Mutating a helical minibinder against a VirB8/TrbF family protein

The target is a VirB8/TrbF family protein from Enterobacteriaceae, possibly just one domain of it. Its site spans helices and loops, mixing hydrophobic side chains with polar and charged ones.

Target sequence: YQPDKSPAKIDDYRTAVWNFIDHIRTVTPDGELQRKSVLRTYAFLFPDDPATTKANEYLNGSKERNPFTRAKTEMVSSELISVLQQTPDTWQVDWIETTRNRDGTLKNPPVRMRALVNVYQNTNLNAKINENNDVMNPHRIFIEDFNWSKQL

The starting binder has 67 residues and meets the site with two helices: QEEEDEAAAKRAHKLFKRFQKLMLRIQRAARDAAEGGDNAGELEKLYAEVNKLEEEMEDAFIELMEQ

Predicted starting complex, target first:
Amino acid sequence: YQPDKSPAKIDDYRTAVWNFIDHIRTVTPDGELQRKSVLRTYAFLFPDDPATTKANEYLNGSKERNPFTRAKTEMVSSELISVLQQTPDTWQVDWIETTRNRDGTLKNPPVRMRALVNVYQNTNLNAKINENNDVMNPHRIFIEDFNWSKQL
Amino acid sequence: QEEEDEAAAKRAHKLFKRFQKLMLRIQRAARDAAEGGDNAGELEKLYAEVNKLEEEMEDAFIELMEQ
């Protein structure tokens, strides 16, 4: 297996951006799926990027933020609304986020969320990494930075 | 019961931190390999560490989520 060295296309960036958001926001009581969602999140992160610091803090800045701890009391899923390019390197992602109690009942009304995500392609990162990175991120598209917020 | 829950959460937090560090070390090693570095052995060692850690995480996270 070798990563694709050619320039990524618009749809490749759109897919990478959504996969990043979907996986990082997922909280599930299925321990194997939760572990895979976290693993897949890191396929889009690179050392020393601001997004990596933010993701590390969000996912494990405290033991309460850890998605495995959160899954004791809640489940979180995301439904895509849109992924729209705003500038050559900035994407806007809109989604509906639903938080449920472990019994499946709604914990809160569904929330409209928005993220602004800065991306880049690292065409020099052409060596095999591992199955997860090579399958999830064949174009080596990384999240440089992101910000998200609840929409009123 | 509260002591047992707290201990499980602390263990999960520590294991997750090691996991985060390993993921980023793999990316750095892959970059070094792409730039002509000789690190095939480092990548293979890191893969083995991840496999071992994932087994520990599976046990710890199942315990945590069932409390």

All structures and binding effects here are computed predictions, with no experiments behind them. Each design is built on and compared with the best so far, called the reference. Mutations are always in the binder.

The first design is L24A, at a first-helix leucine resting on target Pro47 and Thr52. Computed binding goes up, and this becomes the reference. Ala24 keeps only Pro47, while binder Phe19 gains target Tyr42, so the smaller side chain may let the helix settle better.

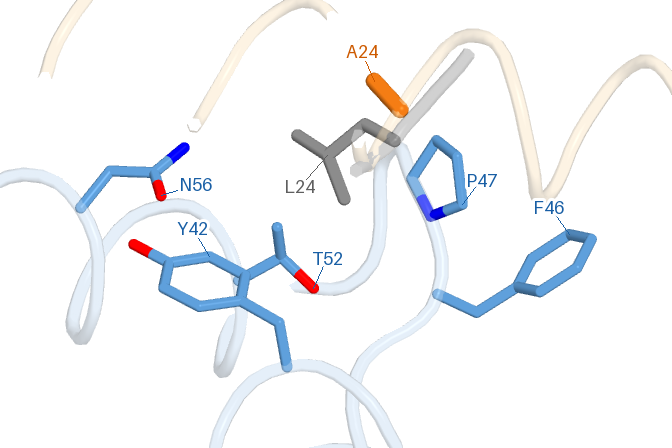
L24A near target Pro47 and Thr52, with the old side chain gray, the new one orange and target residues blue. Dashes in these pictures mark polar contacts in a single prediction; the discussion ignores those that don't recur across predictions.

In A9S+Q27N+E54N, Ala9 starts against target Lys63 and Glu54 pairs with target Arg35. Gln27 touches target Phe46 and Pro47 and hydrogen bonds to Asn133 and the Leu45 backbone. The design is expected to be a much weaker binder and is dropped. Ser9 bonds to target Thr69, but Asn27 loses Phe46 and Asn133, and Asn54 cannot form a salt bridge. Shorter reach and lost charge may both contribute.

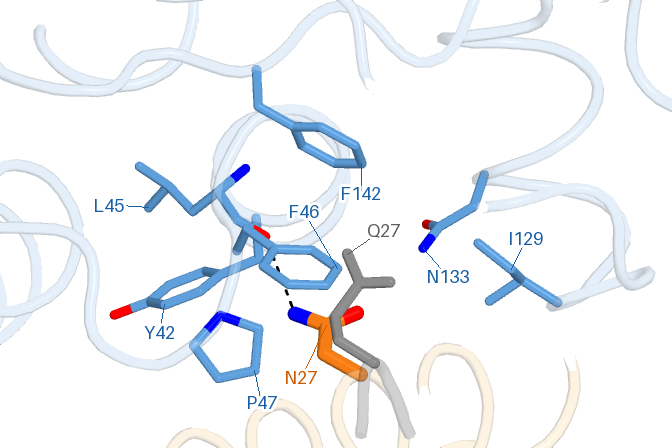
Q27N near target Leu45, Phe46, Pro47 and Asn133.

H13P+E54V+L64W replaces a histidine touching target Asn60, Ser62 and Lys63, the glutamate paired with Arg35, and a leucine on target Phe68 and Lys72. Computed binding goes down sharply, so the reference stands. Pro13 keeps only a backbone hydrogen bond to Asn60, Val54 gives up the salt bridge, and Trp64 moves to Lys63. Proline probably also strains the helix.

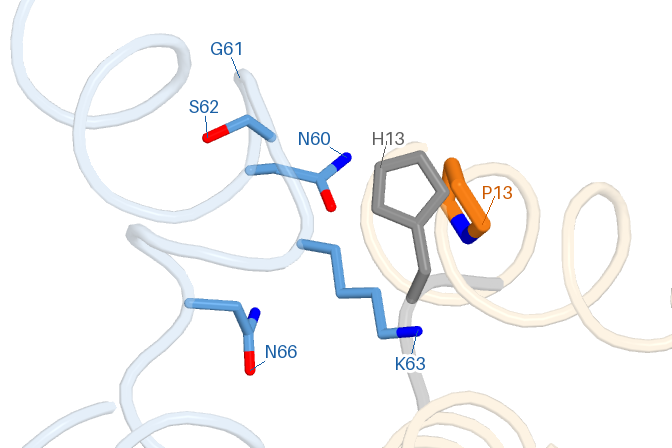
H13P near target Asn60, Ser62 and Lys63.

F16L+Q20M alters a ring nestled among target Val38, Leu59, Asn60, Pro67 and Phe68, and a glutamine hydrogen bonded to target Tyr42 and the Asn56 backbone. The pair is predicted to be very harmful and is discarded. Leu16 reaches only Leu59 and Asn60, likely leaving the pocket underfilled. Met20 still touches Tyr42 and Asn56 but lacks the amide that bonded to them.

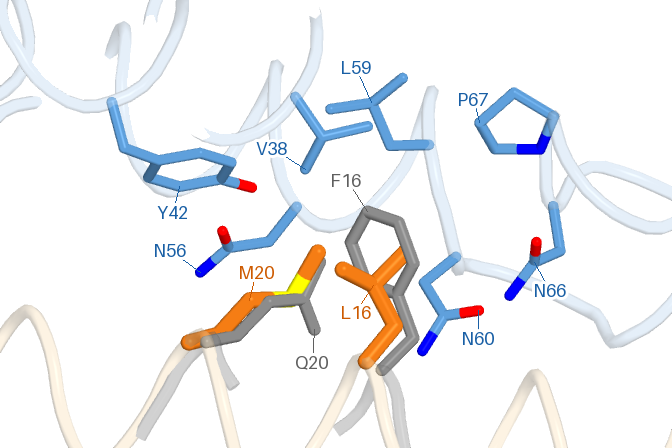
F16L+Q20M near target Val38, Tyr42, Asn56 and Leu59.

With E6W+R31S, the original contacts are a salt bridge from Glu6 to target Lys63 and packing of Arg31 against target Phe46. Computed binding goes down, and neither is kept. Trp6 lies on target Lys63 and Glu64, and Ser31 still meets Phe46. Losses elsewhere, including binder Met23 against target Leu39, may matter, but the cause is unclear.

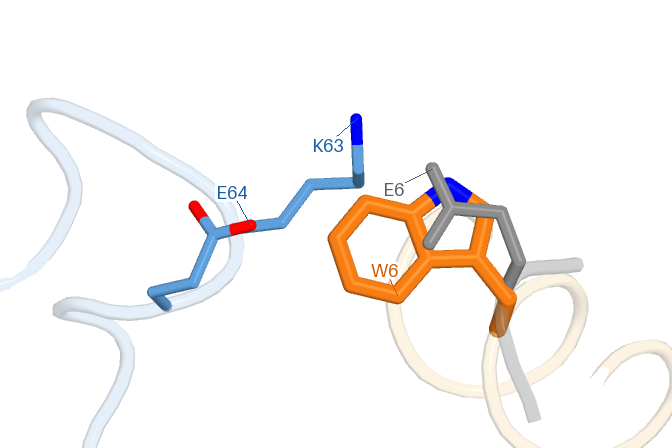
E6W near target Lys63 and Glu64.

Q27K+F61E changes the glutamine bonded to target Leu45 and Asn133, plus a second-helix ring on target Pro29, Gly31 and Phe68. This is expected to be a stronger binder and becomes the reference. Lys27 hydrogen bonds to the target backbone at Tyr42 and Leu45 and touches Ile129, while Glu61 pairs with target Arg35. Lysine's long reach and amino group plausibly suit those backbone carbonyls, though either mutation could account for the gain.

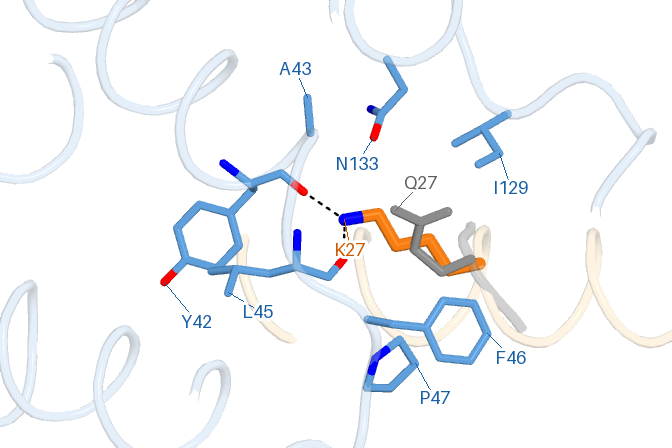
Q27K near target Tyr42, Leu45 and Ile129.

A9K+A12I enlarges two alanines, one against target Lys63 and the other making a backbone hydrogen bond to target Asn66. The pair is predicted to be helpful and is carried forward. Lys9 spans target Lys63 and Thr69, and Ile12 meets target Phe68. Together they probably cover surface that alanine cannot reach.

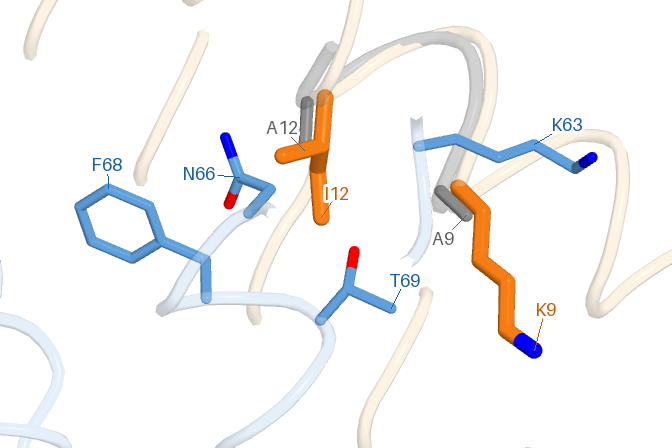
A9K+A12I near target Lys63, Asn66, Phe68 and Thr69.

In A33L+E54Q+L64K, Ala33 only grazes target Ala127, and Glu54 at this stage just brushes target Arg35 and Leu39. Leu64 rests on target Thr69 and Lys72. Computed binding goes down steeply, and the design is set aside. The binder sits differently, with Gln54 grazing target Pro47 and neither Leu33 nor Lys64 holding a lasting contact. Repulsion between the new lysine and target Lys72 is one possible cause.

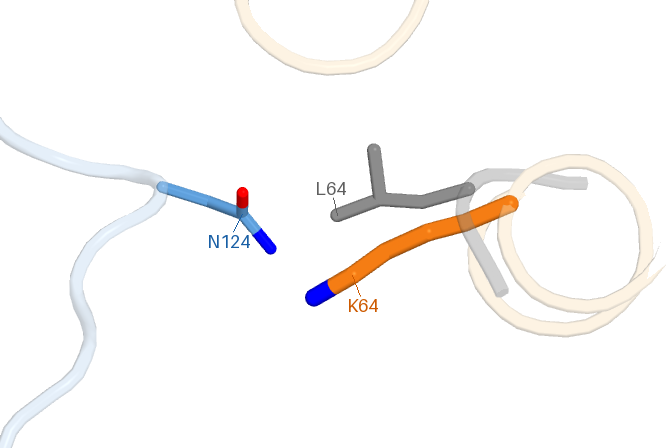
L64K near target Asn124, with the old binder laid onto the new pose.

F16N+R31Q replaces the ring among target Val38, Leu59, Asn60 and Phe68, and the arginine on target Phe46. The result is expected to be a far weaker binder and is not kept. It cannot be placed reliably, so its contacts are unknown, but a small polar amide seems a poor match for that largely hydrophobic pocket.

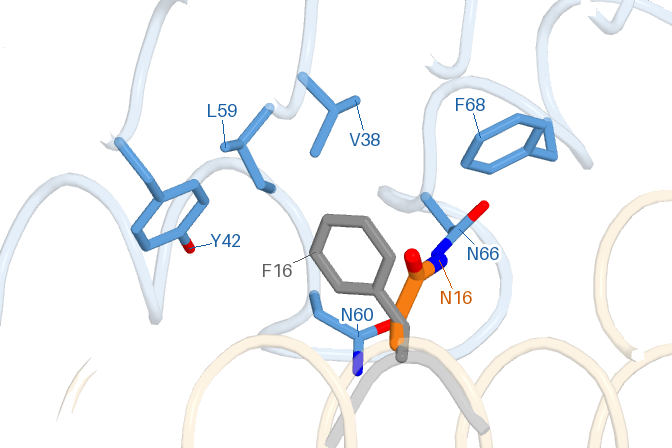
F16N laid onto the earlier design's pose, near target Val38, Leu59 and Phe68.

H13Y changes the histidine that hydrogen bonds to target Asn60 and lies along Ser62 and Lys63. It is predicted to be harmless but no improvement, so His13 stays. Tyr13 loses one hydrogen bond while keeping the backbone one and the packing, which suggests that either ring serves.

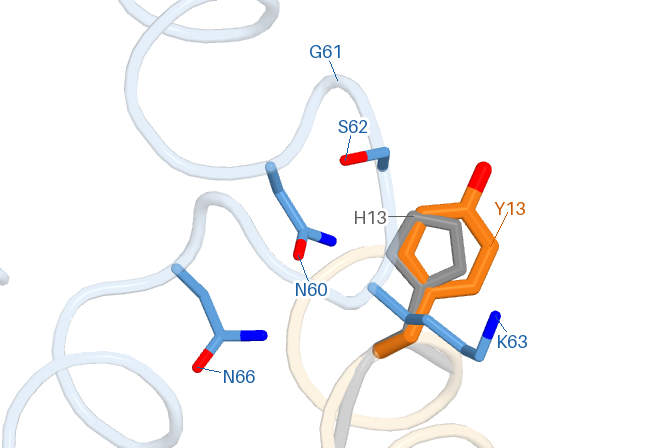
H13Y near target Asn60, Ser62 and Lys63.

D5N+E6R replaces two acids paired with target Lys72 and Lys63, respectively. Computed binding is essentially unchanged, and the reference stands. Asn5 hydrogen bonds to Lys72, while Arg6 finds no stable partner. These salt bridges may be worth little, or their loss may be offset by removing the acid near target Glu64.

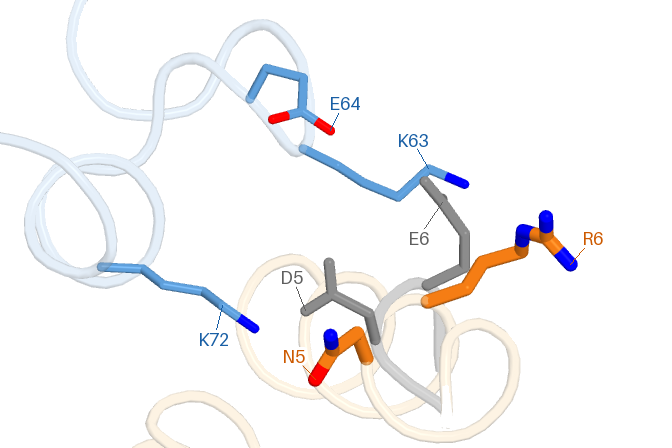
D5N+E6R near target Lys63, Glu64 and Lys72.

For F19M+E58W, Phe19 starts on target Val38, Leu39 and Tyr42, and Glu58 on target Arg35. The combination is predicted to be very harmful and is dropped. No dependable placement emerges to explain why. Losing a flat ring on the hydrophobic patch and crowding Arg35 with tryptophan are both plausible.

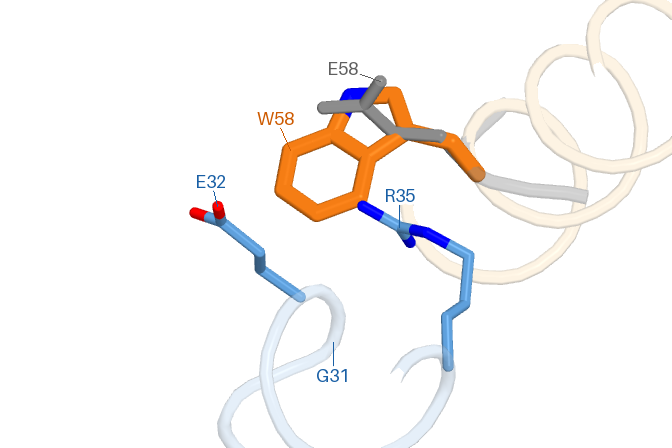
E58W laid onto the earlier design's pose, near target Gly31, Glu32 and Arg35.

R31W+Y47R+E61M changes the arginine on target Phe46, a tyrosine bonded to the backbone of target Ile129, and the glutamate paired with target Arg35. Computed binding goes up, and all three join the reference. Trp31 lies on target Asn124 and Leu125, binder Arg47 bonds to the target backbone at Lys128 and Ile129, and Met61 fits among target Pro29, Gly31, Gln34 and Phe68. Broader packing and a better hold on the loop may outweigh the lost salt bridge, but the contributions cannot be separated.

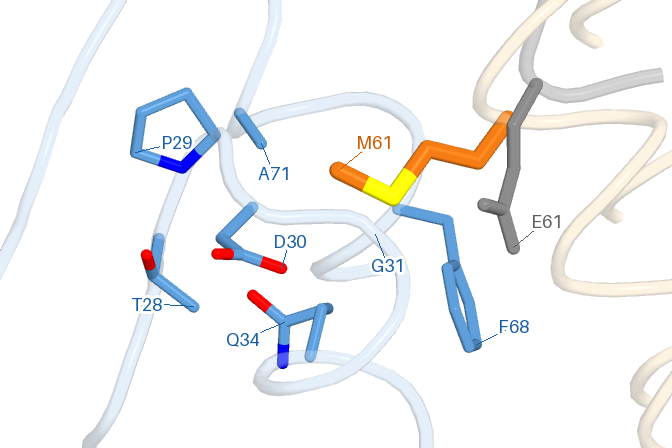
E61M near target Pro29, Gly31, Gln34 and Phe68.

Q20M+A30V alters the glutamine bonded to target Tyr42 and Asn56 and an alanine on target Ile129. It is expected to be a weaker binder, so the reference holds. Val30 adds target Leu125 and Ala127, but Met20 packs without hydrogen bonds. Both designs with Q20M fare worse, suggesting that the amide matters, though neither isolates it.

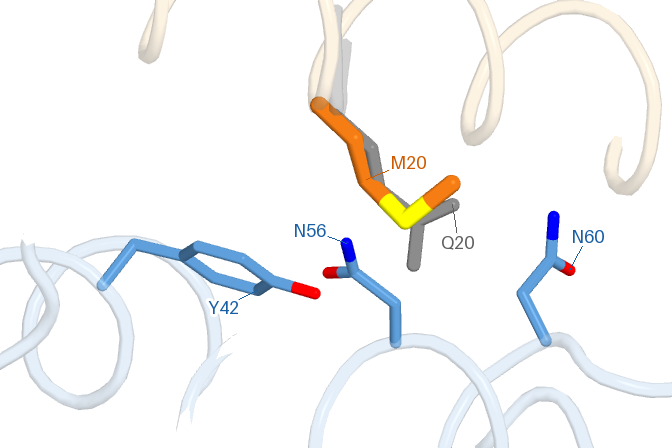
Q20M near target Tyr42, Asn56 and Asn60.

F16L+A30V combines the same alanine mutation with a change to the ring now touching target Val38, Tyr42, Leu59, Asn60, Asn66 and Phe68. Computed binding goes down, and the pair is discarded. Val30 makes the same added contacts, while Leu16 retains only Asn60. The vacated pocket is the likely cost, although valine could carry a penalty of its own.

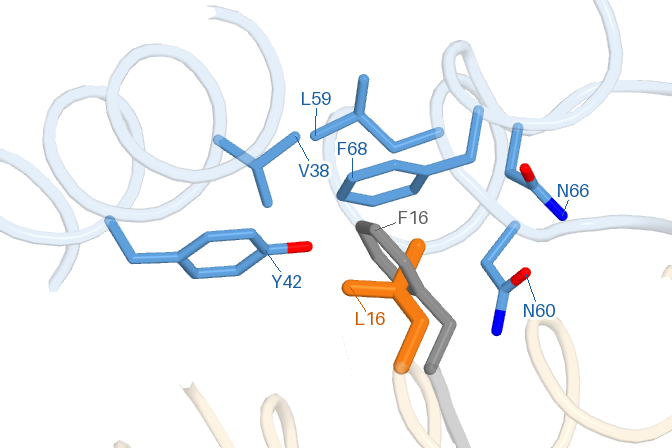
F16L near target Val38, Leu59, Asn60 and Phe68.

H13Y comes up again on the current reference, where His13 still meets target Asn60, Ser62 and Lys63. Computed binding hardly moves, and histidine stays. Tyr13 again preserves the packing and backbone hydrogen bond, so histidine's extra bond appears dispensable.

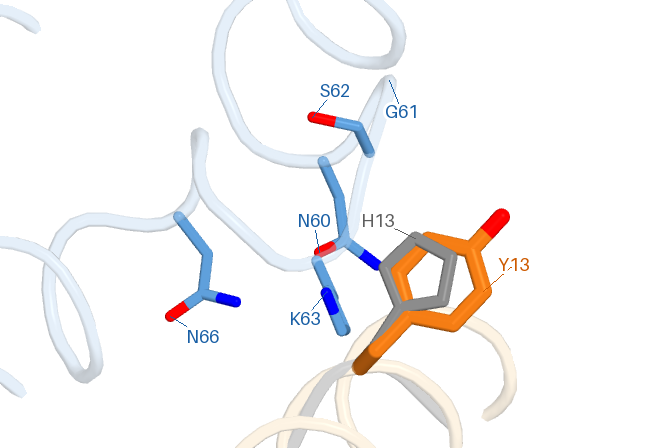
H13Y near target Asn60, Ser62, Lys63 and Asn66.

The best design overall is A9K+A12I+L24A+Q27K+R31W+Y47R+F61M. Its interface is predicted with confidence, and it is expected to be a much stronger binder than the start.

Final sequence: QEEEDEAAKKRIHKLFKRFQKLMARIKRAAWDAAEGGDNAGELEKLRAEVNKLEEEMEDAMIELMEQ

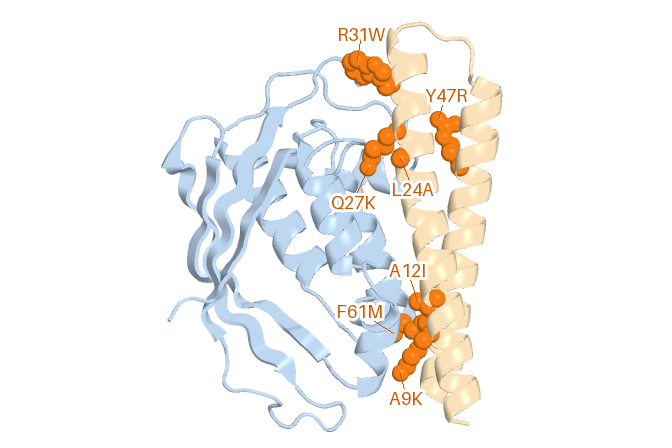
The final complex, with the target pale blue, the binder pale orange and side chains that differ from the start as orange spheres.

Against this target, the predictions favor aromatic rings at binder positions 16 and 19, covering target Val38, Leu39, Tyr42, Leu59 and Phe68. Beside them they favor a glutamine at 20 for target Tyr42 and Asn56, a small residue at 24 against target Pro47, and a long hydrogen bond donor at 27 for the target backbone. Histidine and tyrosine do about equally well at 13.

Around that core, the favored combination has lysine at 9, hydrophobic side chains at 12, 61 and 64, tryptophan at 31 and arginine at 47 on the target's Asn124 to Asn130 loop, and acids at 54 and 58 facing target Arg35. The predictions argue against proline at 13, smaller or polar replacements for the central rings, methionine at 20, bulk at 58 and lysine at 64. Only positions 13 and 24 are mutated alone, so the other preferences are inferred from combinations.